# Mutating a minibinder against a probable nicotinate-nucleotide adenylyltransferase

The target is a probable nicotinate-nucleotide adenylyltransferase from Oceanospirillales.

Target sequence: MAKSVNNPPTPQPTAGQPSGSRAKRWALLGGTFDPVHIGHLRIAVQLRDLGFEKVLLIPNRIPPHRPQPQASAEQRLSMLLLACRQLEGIEPSSIELERDDLSYSAITVAALRAAYPDVAFTWVMGQDAWQGFEHWHQPQSLLDEANLLVISRPGLRNVSHWQEQQLEQRECSLTDLLAAEAGHICLHHWPELDISASDLRRAIKQGDNVTFLTPDAVLDYITQQLLYR

Starting binder: MSELLKEAKKTLEEKYGEKPTYGSLTISRFVKTEDGEIKKRTLQSVLLPNKDPTTVLIFIPDVSNEVKHYKVKNLEELLKAIEENLKKM

Predicted structure:
């Protein structure tokens, strides 16, 4: 059966759409999502607005540098499905949950590259993750297969000598990043919501009203599953 | 269960015309409501293939706020779970 276009007639993306040798561009947003919150979802929506055809929210199974999640992989994925219910082009992926080992981004991107050779990838991370990026598993291998978009926060930041060398080679504007195939780094300043999953878990445990910090459907799920109590 | 995921990806694309993303599949249909309006309804499914039997999450946002969980041993059981939920769209 030929693939049908199920969308009603809507404006197609118009002039200004990024171009490159690969026709499709996906943004990759990794995390534990324990739970997913509006901070994650705002970033995903902004990535769609930039023109990424798809945004993948990629929950990890075993975070390599963090405590084990309180919610199970199944529960975190369920919360992501609920959170993305009204967000076109934003979806969870079980790719890191398919593996029985530590969740390394370089391995994830390599697997996506093998499966989707015609897609340009951009790995999205926050400032804190960027500060430790030198020590990630095979950071050069990740950059060989994907661009890096760092969502910067206001304030002073120190970069290592290694990071300085990478920026000298790879730093570019957001416009250039969106046209690039891989290996580019953009430090981009977006207004960010000051929301963390750990603060949210603590607030839920204390019985605080966390309305609007995560979608209502996610909060209902948390309550029904007795999570974070 | 990586073999189930590979087999399912091809079969789901052929059967439903949608390109799954690593165990994720969205099936969209336009339905006519009682009021005569045309609405887009979606079925979302995600596989956790490293579970034995494989766990499948199915969610239809416009019909329910419940993510349904299925344990499936093979492609036939997976397709049955999807078809059961497509009937609810």
């Amino acid at each position: 059966m030929a693939k049908s276009v199920n969308n009603p007639p809507t404006p197609q993306p118009t002039a200004g759409q990024p171009s490159g040798s690969r026709a499709k561009r996906w943004a990759l947003l990794g995390g534990t999502f324990d739970p997913v919150h509006i901070g994650h979802l705002r970033i995903a929506v902004q990535l769609r607005d930039l023109g990424f055809e798809k945004v993948l929210l990629i929950p990890n199974r075993i975070p390599p540098h963090r405590p084990q999640p309180q919610a199970s992989a199944e529960q975190r994925l369920s919360m992501l499905l609920l959170a993305c219910r009204q967000l076109e082009g934003i979806e969870p992926s079980s790719i890191e949950l398919e593996r029985d080992d530590l969740s390394y981004s370089a391995i994830t991107v390599a697997a996506l590259r093998a499966a989707y050779p015609d897609v340009a990838f951009t790995w999205v991370m926050g400032q804190d993750a960027w500060q430790g990026f030198e020590h990630w598993h095979q950071p050069q291998s990740l950059l060989d297969e994907a661009n890096l978009l760092v969502i910067s926060r206001p304030g002073l930041r120190n970069v290592s000598h290694w990071q300085e060398q990478q920026l000298e080679q790879r730093e570019c504007s957001l416009t250039d990043l969106l046209a690039a195939e891989a290996g580019h780094i953009c430090l981009h300043h977006w207004p960010e919501l000051d929301i963390s999953a750990s603060d949210l878990r603590r607030a839920i445990k204390q019985g605080d009203n966390v309305t609007f910090l995560t979608p209502d459907a996610v909060l209902d799920y948390i309550t029904q599953q007795l999570l974070y109590r | 269960m990586s073999e189930l995921l590979k087999e399912a990806k091809k079969t789901l694309e052929e059967k439903y015309g949608e390109k799954p993303t690593y165990g994720s599949l969205t099936i969209s249909r336009f339905v006519k409501t009682e009021d005569g309006e045309i609405k887009k309804r979606t079925l979302q499914s995600v596989l956790l293939p490293n579970k034995d039997p494989t766990t499948v999450l199915i969610f239809i946002p416009d019909v329910s706020n419940e993510v349904k969980h299925y344990k499936v041993k093979n492609l036939e059981e997976l397709l049955k779970a999807i078809e059961e939920n497509l009937k609810k769209m």

All structures and effects on binding described here are computed predictions, not laboratory measurements.

## L57V

Would you expect the binder mutation L57V to destabilise the complex?

Yes, the complex is predicted to be much less stable. In the binder's third strand, L57 rests against the target's helical L77 and L81, whereas the mutant cannot be placed reliably on the target. Valine is also hydrophobic, but may be too short to reach this patch.

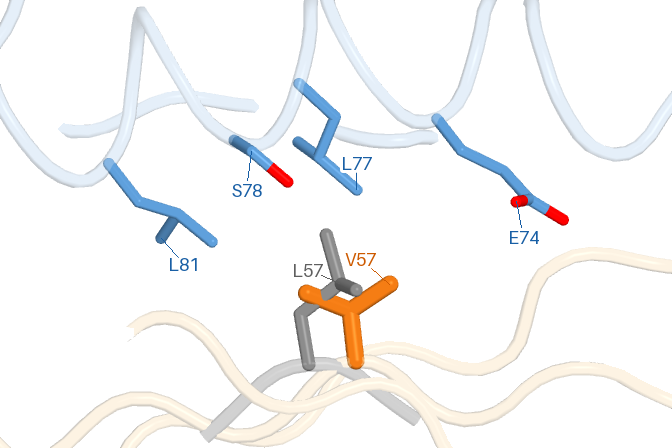
L57V, with the old side chain in gray, the new one in orange and target residues E74, L77, S78 and L81 in blue. These views use one predicted model apiece and draw its polar contacts as dashes; the discussion ignores those that don't recur across predictions.

## E18D/P20A

Should E18D/P20A be avoided?

No, it boosts predicted binding, and this mutant becomes the current lead. Binder loop residue E18 has no lasting partner, while D18 makes a backbone hydrogen bond to target K54. P20's backbone hydrogen bond to target Y116 disappears and A20 only grazes K54, but binder E13 now bonds to Y116. Removing proline may let the loop settle differently, though neither mutation can be credited alone.

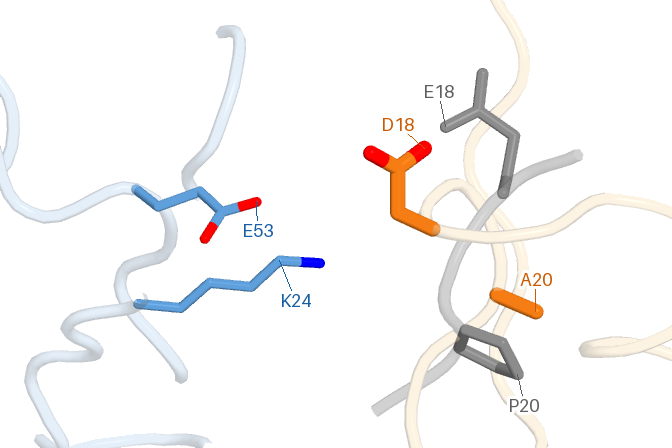
E18D/P20A near target K24 and E53, with the old binder laid onto the new pose.

## Q44V/P61Q

Is the Q44V/P61Q mutant a stronger binder?

No, it is predicted to be far weaker. In the current lead, Q44 on the second strand lies against target L81, and loop residue P61 against target R85. The mutant has no dependable binding mode. Losing proline's rigidity could contribute, but the two effects cannot be separated.

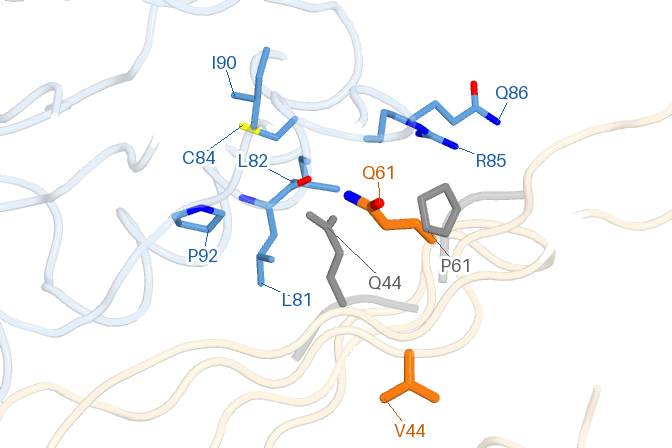
Q44V/P61Q laid onto the earlier design's pose, near target L81, L82, R85 and P92.

## L5N/Q44F

In which direction, if any, does L5N/Q44F move binding?

Downward: predicted binding deteriorates sharply. L5, in the binder's first helix, ordinarily touches target E98, and Q44 touches target L81, but no convincing complex emerges for the mutant. Polar asparagine may pack poorly against E98's carbon stem, or phenylalanine may crowd the area around L81.

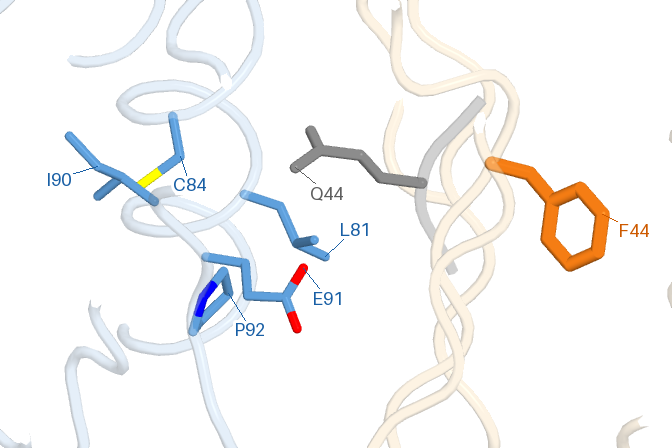
Q44F beside target L81, C84, I90, E91 and P92.

## E13Y/L57K

Might E13Y/L57K be expected to bind more poorly?

Yes, much poorer binding is expected. The mutations replace the binder's helical E13, which hydrogen-bonds to target Y116, and L57, which covers target L77 and L81. The mutant's placement is uncertain. Burying lysine's charge against two leucines is a plausible cost, although E13Y may also matter.

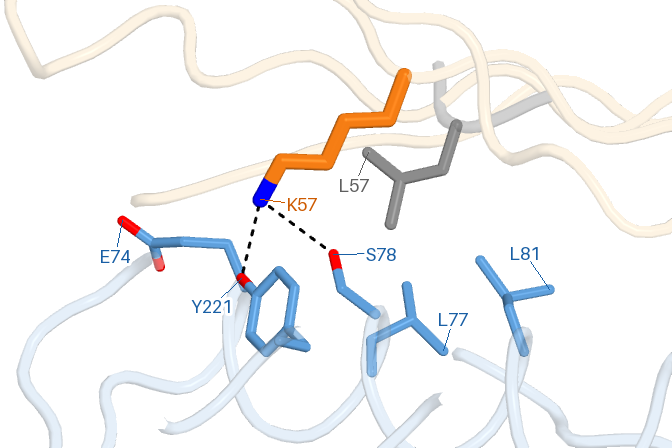
L57K among target E74, L77, S78, L81 and Y221.

## I60V

Would you expect I60V to destabilise the complex?

No, the complex is predicted to be stabilised, so I60V joins E18D/P20A in the current lead. Neither isoleucine nor valine at this binder loop position touches the target consistently, so direct contacts do not explain the gain.

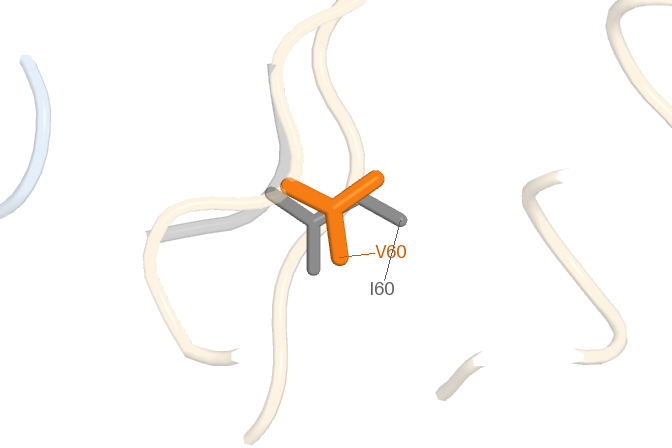
I60V, with no target residue near enough to draw.

## K9H/N65Y

Should K9H/N65Y be avoided?

Yes, modelled binding drops steeply. K9 in the binder's first helix forms a salt bridge with target E98, whereas the shorter, mostly uncharged H9 merely brushes target Y116. In a binder loop, N65's hydrogen bond to target R85 gives way to packing by Y65, and P61's backbone bond to R85 also goes. These polar losses may outweigh the new packing, which includes binder M1 against E98.

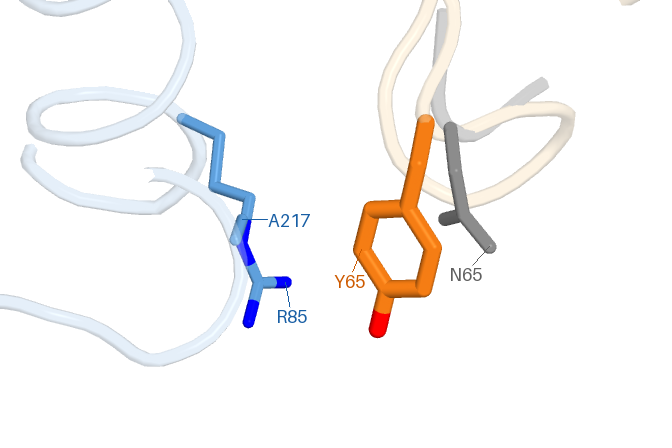
N65Y near target R85 and A217.

## S64G

Is the S64G mutant a stronger binder?

No, it is predicted to bind about as well, and it is not carried forward. Neither residue at this loop position steadily engages the target. Elsewhere, binder Y22 gains contact with target L112, while binder T26 loses a hydrogen bond to target E91.

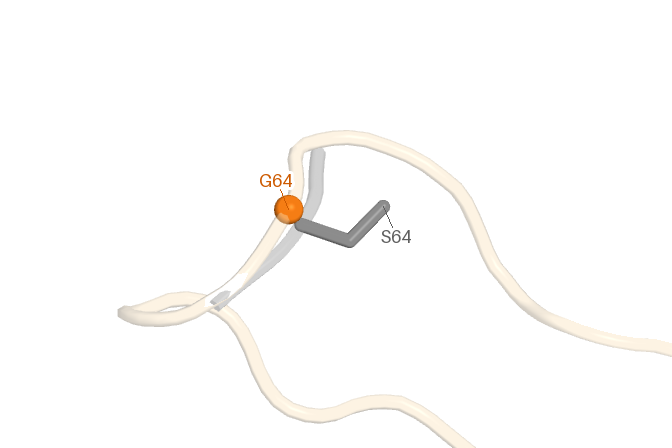
S64G, with no target residue within drawing range.

## P61S

Which way, if at all, does binding change with P61S?

Downward: computed binding is far worse. Binder P61 sits against target R85 and makes a backbone hydrogen bond to it. S61 keeps neither contact, and the binder docks differently. Proline's ring probably supplies both a packing surface and a restrained loop shape.

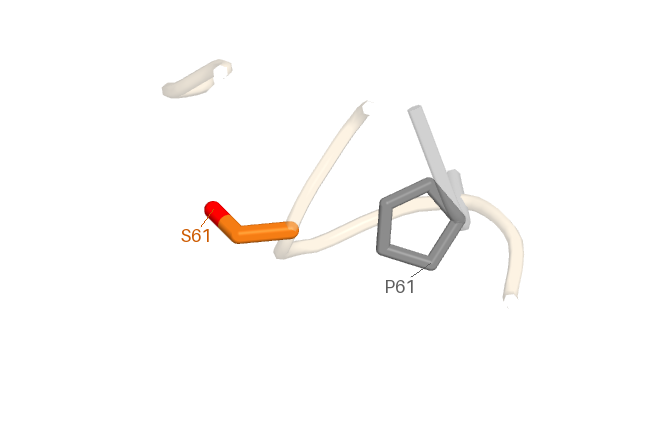
P61S, with the old binder laid onto the new pose and no target residue close enough to show.

## T55I/L57K

Might T55I/L57K bind the target more poorly?

Yes, far poorer binding is expected. On the binder's third strand, T55 only skims target E74, while L57 meets target L77 and L81. The mutant finds no trustworthy docking position. L57K is again not isolated, but the result agrees with L57V in suggesting that this patch needs leucine's hydrophobic reach.

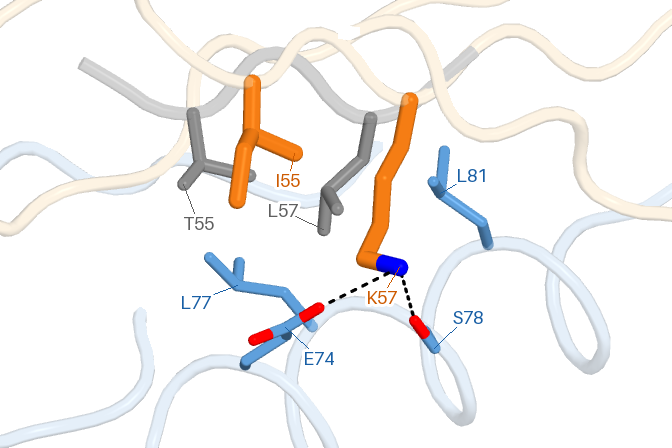
T55I/L57K beside target E74, L77, S78 and L81.

## Q44S/L48Y

Would you expect Q44S/L48Y to destabilise the complex?

No, it is predicted to stabilise it, and both second-strand mutations enter the current lead. Binder L48 contacts target E74 and L97, whereas Y48 lies across A73, E74 and L77. S44 retains little of Q44's contact with target L81. The broad aromatic ring may cover the target helix better, though serine could also contribute. The gain comes despite lost hydrogen bonds from binder T26 to target E91 and from P61's backbone to target R85.

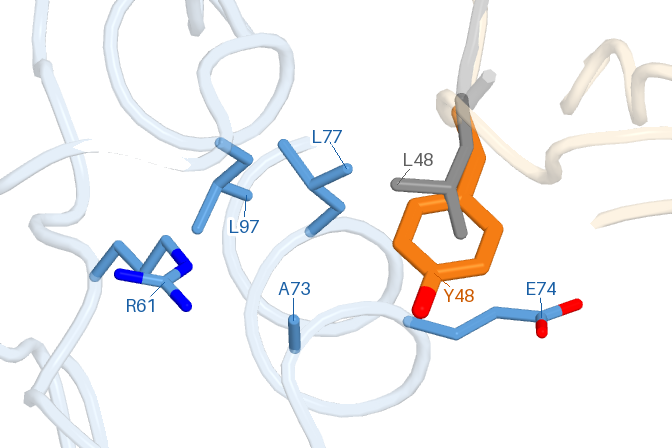
L48Y among target R61, A73, E74, L77 and L97.

## L5K

Should L5K be avoided?

Yes, predicted binding drops greatly. Lysine might seem a natural partner for target E98, yet K5 makes no lasting contact where binder L5 leaned on that residue. Binder H69 also loses its hydrogen bond to target S78, though binder T21 gains contact with target Y116. As with L5N/Q44F, the result suggests that position 5 needs nonpolar packing.

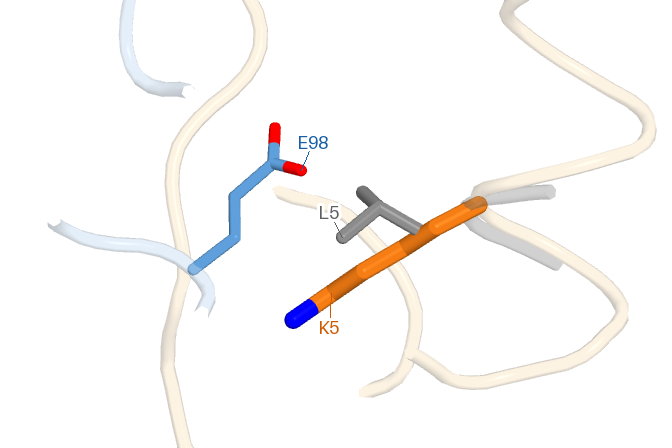
L5K next to target E98.

## E13W/H69Y

Is the E13W/H69Y mutant a stronger binder?

No, it is modelled as a much weaker one. W13 gives up E13's hydrogen bond and packing with target Y116. On the binder's fourth strand, Y69 still touches target E74 and bonds to S78, but exchanges H69's hydrogen bond to E74 for one to target Y221. Binder T21 and Y22 gain contacts, apparently too little to compensate.

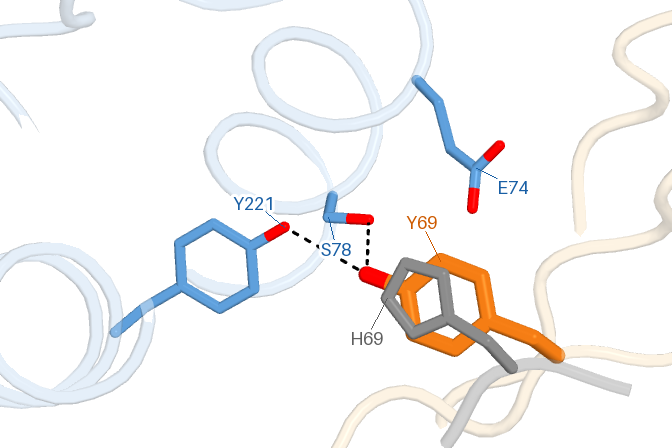
H69Y near target E74, S78 and Y221.

## A20W/S44I

In which direction, if any, does A20W/S44I shift binding?

Downward: predicted binding deteriorates severely. Binder A20 lightly touches target K54 and Y116, as S44 does target L81. With both enlarged, no reliable arrangement is found, so a light contact may not mean there is room to fill.

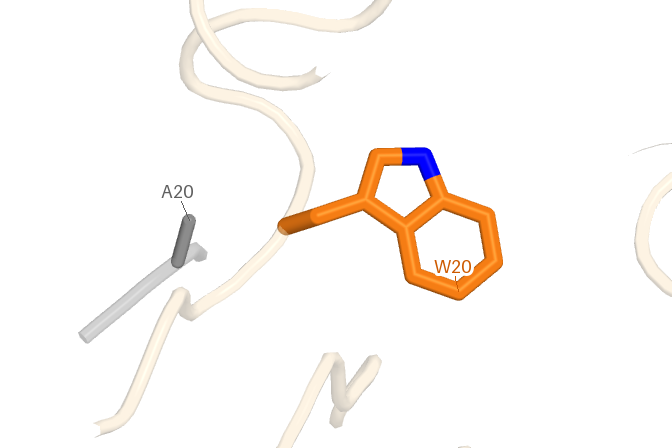
A20W laid onto the earlier design's pose, with no target residue near enough to appear.

## T21E/Y22I

Might T21E/Y22I be expected to bind more poorly?

Yes, a large loss is expected. In the current lead, loop residue T21 meets target W26 and hydrogen-bonds to K54, while Y22 nestles among target I95, L112, A115 and Y116. Neither replacement holds a contact, perhaps because isoleucine cannot fill the ring's place and glutamate suits W26 poorly. The binder shifts, gaining a hydrogen bond from N65 to target R85 but losing K9's and E13's links to target E98 and Y116.

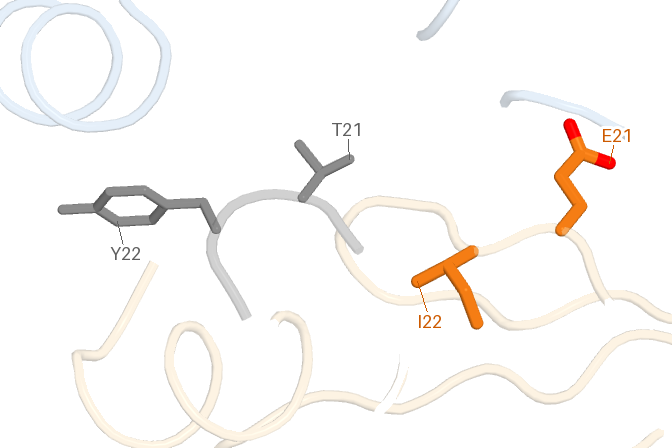
T21E/Y22I, with the old binder laid onto the new pose and no target residue close enough to draw.

## E18D/P20A/Q44S/L48Y/I60V

The best design carries these five mutations and is predicted to bind far better than the starting binder.

Final sequence: MSELLKEAKKTLEEKYGDKATYGSLTISRFVKTEDGEIKKRTLSSVLYPNKDPTTVLIFVPDVSNEVKHYKVKNLEELLKAIEENLKKM

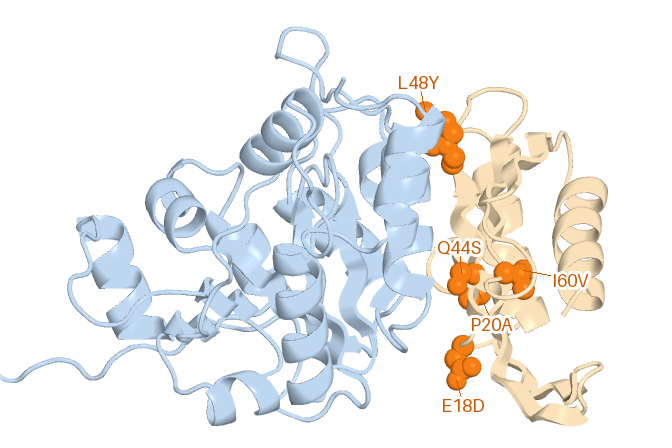
The final complex, with the target pale blue, the binder pale orange and the mutated side chains as orange spheres.

The predictions favor a hydrophobic binder face of V46, L57, F59 and V67 over target L77, L81 and L82, extended by aromatic Y48 in combination with a small S44. They also favor T21 against target W26, an aromatic Y22 beside target L112 and Y116, a nonpolar L5 against target E98 and a rigid P61 beside target R85. Polar partners complete the interface: binder K9 for target E98, E13 for Y116, and H69 for E74 and S78.

They disfavor shortening L57, placing lysine at position 5 or replacing P61. Less certainly, because the mutations come in pairs, they also disfavor a charge at 57, hydrophobic residues at 44 and bulky aromatics at 13 or 20.